# Nanobody side chains against an HTH OST-type domain

The target was a bacterial HTH OST-type domain-containing protein.

Target sequence: MRKESIPVDLDIVNDIIKELFNKKDVIRTSDIIRQYCGGFYSNKGISAFRSFNAQFGKLLKRNEEFLGIHEVRAGVSEKDDLDHPTTTSEWEGSVS

Starting nanobody, numbered sequentially: EVQLVESGGGLVQAGGSLRLSCVASGIDLSDHFIAWYRQPPGNERDWVATIFKEWIEYADSVKGRFTVSRDNAKNTLYLQMNSLEPEDTATYYCWDYRSRIWGQGTLVTVSS

All structures and binding effects here were predicted from computer models, not measured.

## CDR1 and CDR3

The first mutant put valine in place of the nanobody's Phe33, methionine in place of Arg98 and glutamate in place of Arg100. Phe33 had rested against target Cys37, Tyr41, Phe49 and Phe52. Arg98 had hydrogen-bonded to target Cys37, Gly38 and Tyr41, and Arg100 to the backbone of target Asp81, beside Leu82. The result was a large predicted loss, with no reliable pose. Shrinking the ring and removing both arginines probably cost too much together.

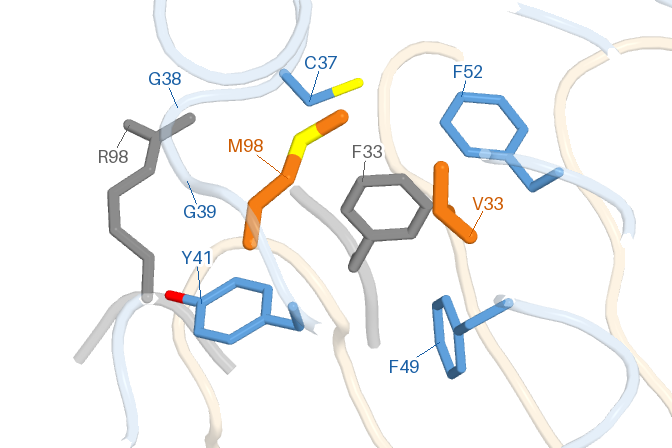
Valine for Phe33 and methionine for Arg98 near target Cys37, Tyr41 and Phe49, with old side chains gray, new ones orange and the target blue. Throughout, dashed lines are the polar contacts of just the one model drawn; the discussion ignores those that don't recur across predictions.

Next came histidine in place of Phe33, threonine in place of Arg98, leucine in place of Arg100 and isoleucine in place of Trp55, which had covered target Pro7, Ala48 and Phe52. This scored far below the starting design. No dependable pose emerged, perhaps because so much aromatic surface had gone.

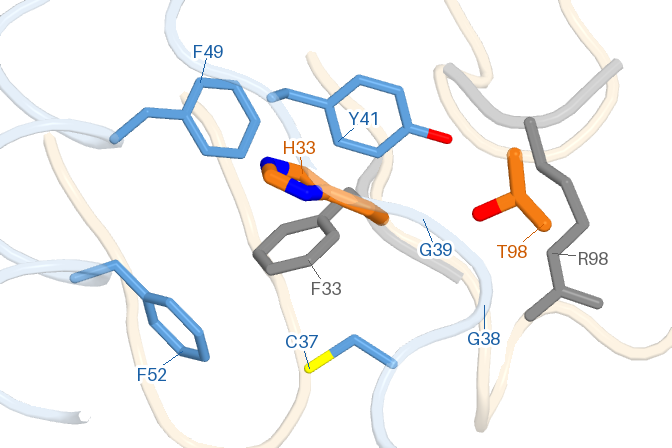
Histidine for Phe33 and threonine for Arg98, overlaid on the earlier pose near target Cys37 and Tyr41.

Another mutant had glutamine in place of Arg98, valine in place of Ile34, which had no lasting target contact, and leucine in place of Thr50, which had grazed target Ala48 and Phe49. It ranked higher and became the incumbent. Leu50 settled against target Ile46, Ala48 and Phe49, while the nanobody's Phe52 reached target Pro7 and its Tyr97 reached target Leu82. Gln98 gave up the arginine's hydrogen bonds, so better hydrophobic packing was the likelier explanation.

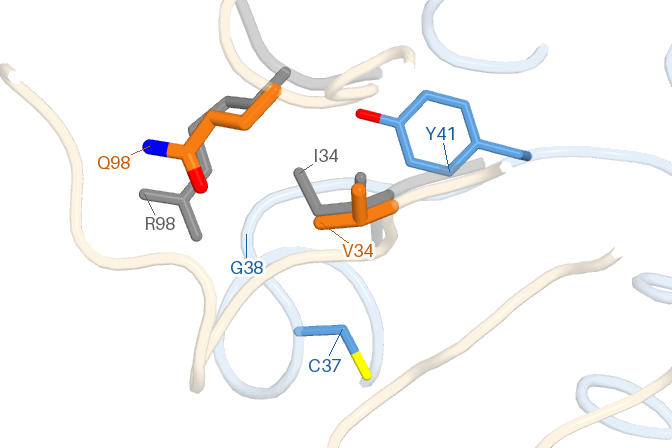
Glutamine for Arg98 and valine for Ile34, with target Cys37, Gly38 and Tyr41.

## CDR2

Valine in place of Leu50 shortened the side chain facing target Ile46. With it came methionine in place of Glu54, which lay against target Pro7, and glutamine in place of the noncontacting Tyr58. Computed binding went down. Val50 no longer reached Ile46, and the nanobody's Phe52 and Lys53 left Pro7. New hydrogen bonds to target Asn43 apparently did not compensate.

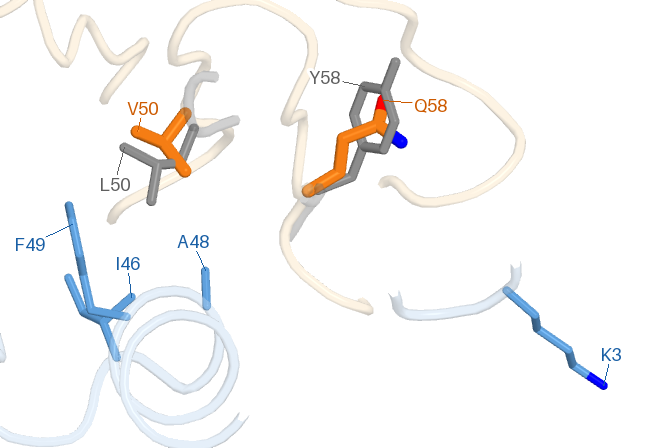
Valine for Leu50 and glutamine for Tyr58, with target Ile46, Ala48 and Phe49.

Tyrosine in place of the nanobody's Phe52, which touched target Pro7, Tyr36, Cys37 and Phe52, was paired with aspartate in place of Glu54. The pair gave a predicted gain and was carried forward. Gln98 acquired a hydrogen bond to the backbone of target Cys37, but contacts with target Tyr36 and Ile46 disappeared, and Asp54 only brushed Pro7. These changes did not clearly explain the gain.

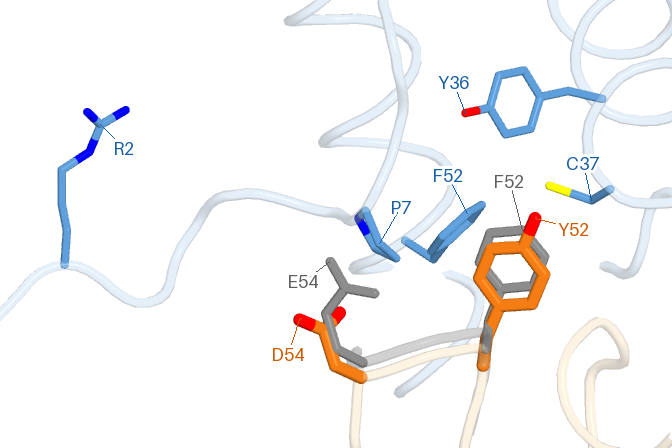
Tyrosine for Phe52 and aspartate for Glu54, near target Pro7, Tyr36 and Cys37.

## Around target Cys37 and Tyr41

The following mutant carried tyrosine in place of Phe33 and leucine in place of Tyr52, both neighbors of target Cys37 and Phe52, plus isoleucine in place of Trp95, which made no steady contact. It ranked far lower and lacked a trustworthy pose. A buried hydroxyl at 33 or either missing aromatic could have been responsible.

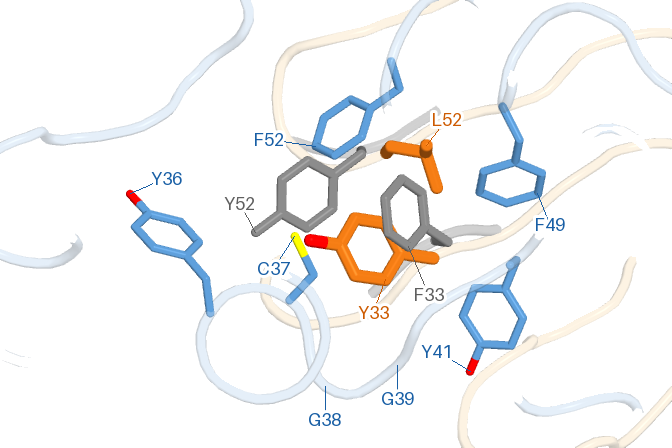
Tyrosine for Phe33 and leucine for Tyr52, overlaid on the earlier pose near target Cys37 and Phe52.

In CDR3, threonine went in place of Tyr97 and serine in place of Arg100. Tyr97 had touched target Tyr41, Phe49 and Leu82, with a main-chain hydrogen bond to Tyr41, while Arg100 held target Asp81. Computed binding fell sharply. Thr97 lost that bond and Leu82, and Ser100 made no steady contact. Both side chains seemed too short to reach the target's Asp81–Leu82 loop.

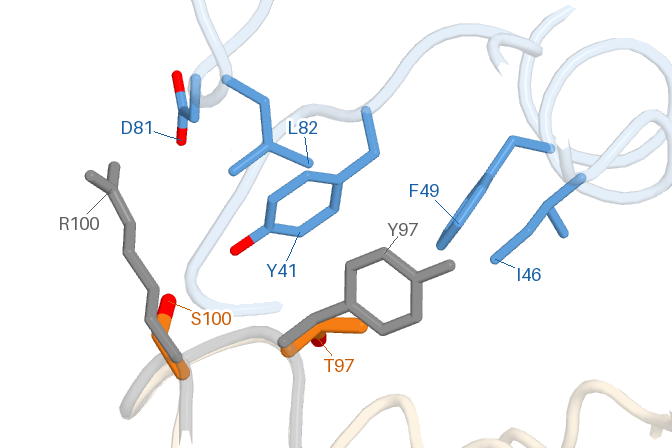
Threonine for Tyr97 and serine for Arg100, with target Tyr41, Asp81 and Leu82.

Tyrosine in place of Asp31, which skimmed target Cys37, came with phenylalanine in place of Tyr52, arginine in place of His32 and threonine in place of Ile56. The latter two old residues had no steady contacts. The combination was predicted to stabilize the complex and became the incumbent. The nanobody's Phe52 regained target Tyr36, Leu50 regained target Ile46, and Lys53 hydrogen-bonded to target Tyr36 and the Pro7 backbone, although Gln98 lost its bond. Tyr31 and Arg32 made only glancing contact, so the benefit may have come from better seating of CDR2.

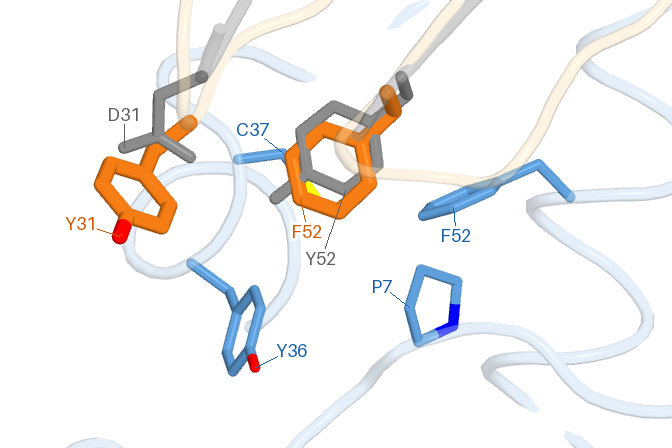
Phenylalanine for Tyr52 and tyrosine for Asp31, near target Pro7, Tyr36 and Cys37.

That Lys53 was then swapped for isoleucine, alongside asparagine in place of Tyr31, leucine in place of Phe33 and proline in place of Arg100. These positions had spanned the site from target Pro7 to Leu82. A large predicted loss followed, without a credible pose. Neither isoleucine nor proline could supply side-chain hydrogen bonds, and leucine probably replaced the flat ring poorly.

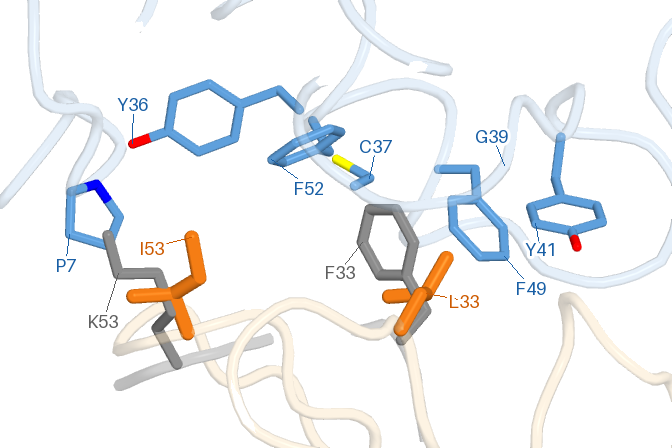
Leucine for Phe33 and isoleucine for Lys53, near target Pro7, Tyr36 and Phe49.

Tryptophan in place of Phe33 enlarged the ring beside target Cys37. The same mutant had histidine in place of Asp54, at the edge of target Pro7, and tyrosine in place of Trp55, which covered target Ile6, Pro7, Ala48 and Phe52. It scored far below the incumbent. His54 met Pro7, but Trp33 lost Cys37, Tyr55 lost Ala48, and Lys53 lost its bond to target Tyr36. Ring size and shape appeared to matter beyond aromaticity alone.

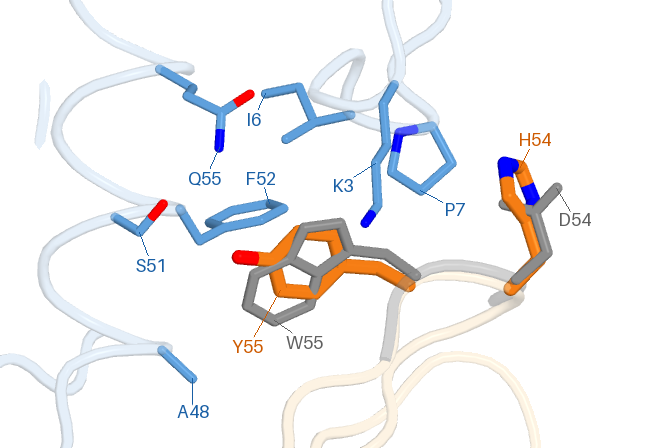
Tyrosine for Trp55 and histidine for Asp54, near target Ile6, Pro7 and Ala48.

Glutamine in place of Phe33 was tried with leucine in place of both Tyr31 and Asp54, which had lightly touched the target around Cys37 and Pro7, respectively. This was predicted to destabilize the complex greatly, and its pose was uncertain. A polar amide among the target's aromatic rings was the most plausible cause.

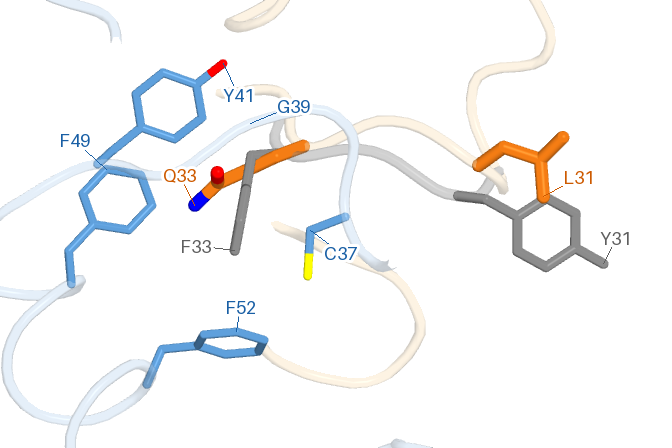
Glutamine for Phe33 and leucine for Tyr31, overlaid on the earlier pose near target Tyr41 and Phe49.

## Target Ile46, Phe49 and their surroundings

Lysine in place of Leu50 and leucine in place of Tyr97 altered two neighbors of target Phe49. They came with glycine in place of Arg32, which grazed target Cys37, and arginine in place of the noncontacting Thr56. The mutant ranked far lower, with no convincing pose. A charge facing hydrophobic target Ile46 was one likely liability.

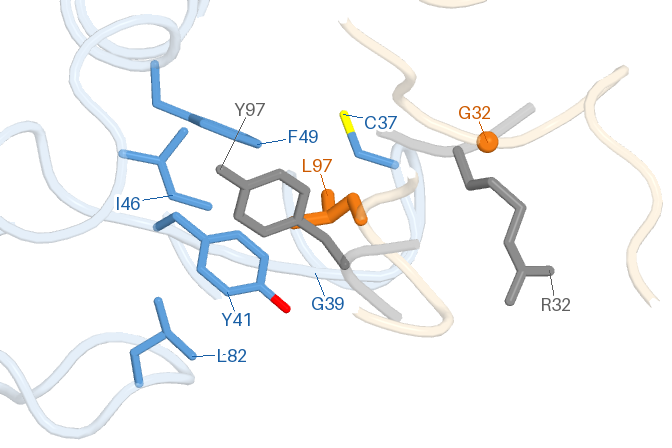
Leucine for Tyr97 and glycine for Arg32, with target Cys37, Tyr41 and Phe49.

Another set put valine in place of Thr56, threonine in place of Glu57, leucine in place of Gln98 and glutamine in place of Arg100. Glu57 had leaned on target Ala48, Gln98 on target Gly38, and Arg100 on target Leu82. Computed binding dropped steeply. Leu98 kept its contact, but Gln100 lost the hydrogen bond to target Asp81, and both Thr57 and Trp55 drew away from Ala48. Loosening in both places probably contributed.

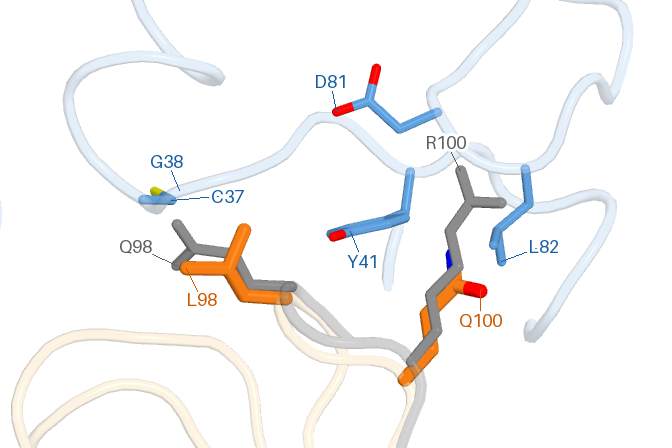
Leucine for Gln98 and glutamine for Arg100, near target Gly38, Asp81 and Leu82.

Isoleucine in place of both Leu50 and Thr56, with phenylalanine in place of Tyr97, made conservative changes at the two positions touching target Phe49. The mutant scored below the incumbent. Ile50 and Phe97 retained their predecessors' contacts, and Phe97 added target Ile46, so the contacts left this loss unexplained.

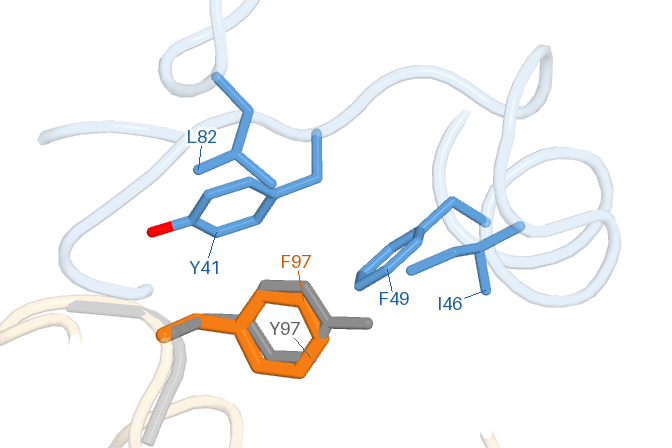
Phenylalanine for Tyr97, with target Tyr41, Ile46, Phe49 and Leu82.

Phenylalanine in place of Tyr97 was also combined with tyrosine in place of the nanobody's Phe33 and Phe52, the rings flanking target Cys37. The predicted loss was large, and no pose was secure. Tyr52 had been tolerated earlier and Phe97 had allowed a pose, which cast suspicion on the hydroxyl at 33.

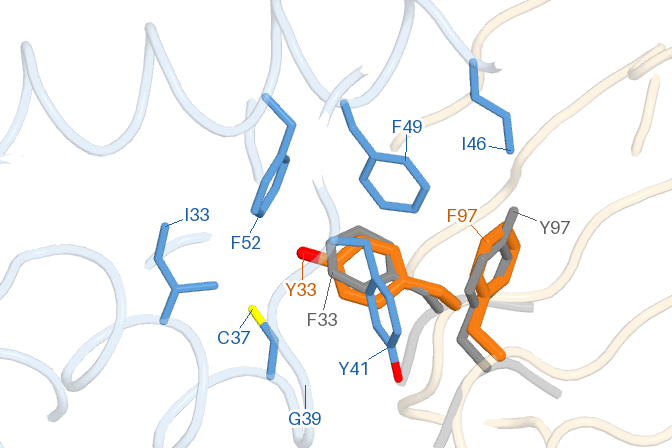
Tyrosine for Phe33 and phenylalanine for Tyr97, near target Cys37, Tyr41 and Phe49.

Threonine in place of Leu50, glutamate in place of Asp54 and arginine in place of Gln98 restored starting residues beside target Ile46, Pro7 and Gly38, respectively. This ranked far below the incumbent. Glu54 met Pro7 and Arg98 regained a main-chain bond to target Tyr41, but Thr50 missed Ile46. The nanobody also lost contacts with target Ile6 and Leu82 and a bond to Tyr36, suggesting a looser fit overall.

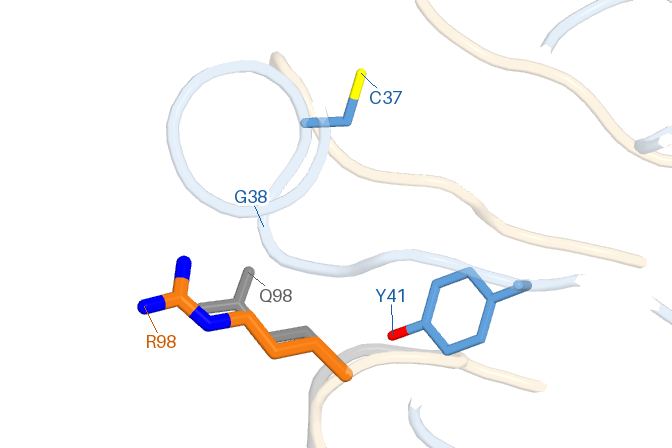
Arginine for Gln98, with target Cys37, Gly38 and Tyr41.

## What this target wants

The best design carried Tyr31, Arg32, Val34, Leu50, Asp54, Thr56 and Gln98. It ranked far above the start, with a confidently predicted interface.

Final sequence: EVQLVESGGGLVQAGGSLRLSCVASGIDLSYRFVAWYRQPPGNERDWVALIFKDWTEYADSVKGRFTVSRDNAKNTLYLQMNSLEPEDTATYYCWDYQSRIWGQGTLVTVSS

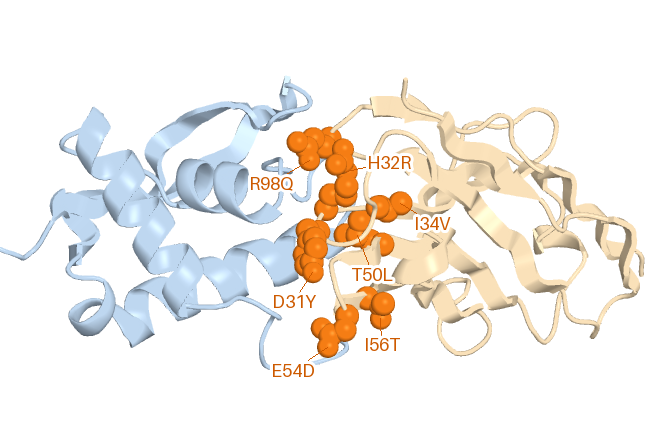
The final complex, with the target pale blue, the nanobody pale orange and side chains that differ from the start as orange spheres.

The predictions favored a hydrophobic center, with the nanobody's Phe33 against target Cys37, Tyr41, Phe49 and Phe52, and its Leu50 and framework Trp47 against target Ile46. Around that, they favored an aromatic ring at nanobody position 52, Trp55 over target Pro7 and Ala48, and Tyr97 between target Tyr41 and Leu82. At the edges, the long donors Lys53 and Arg100 reached target backbone, whereas position 98 did not need arginine.

The predictions argued against replacing Phe33 or Arg100, shrinking Trp55 or Tyr97, and putting short, beta-branched or charged residues at 50. Every mutant combined several swaps, so these preferences remained inferences about individual positions.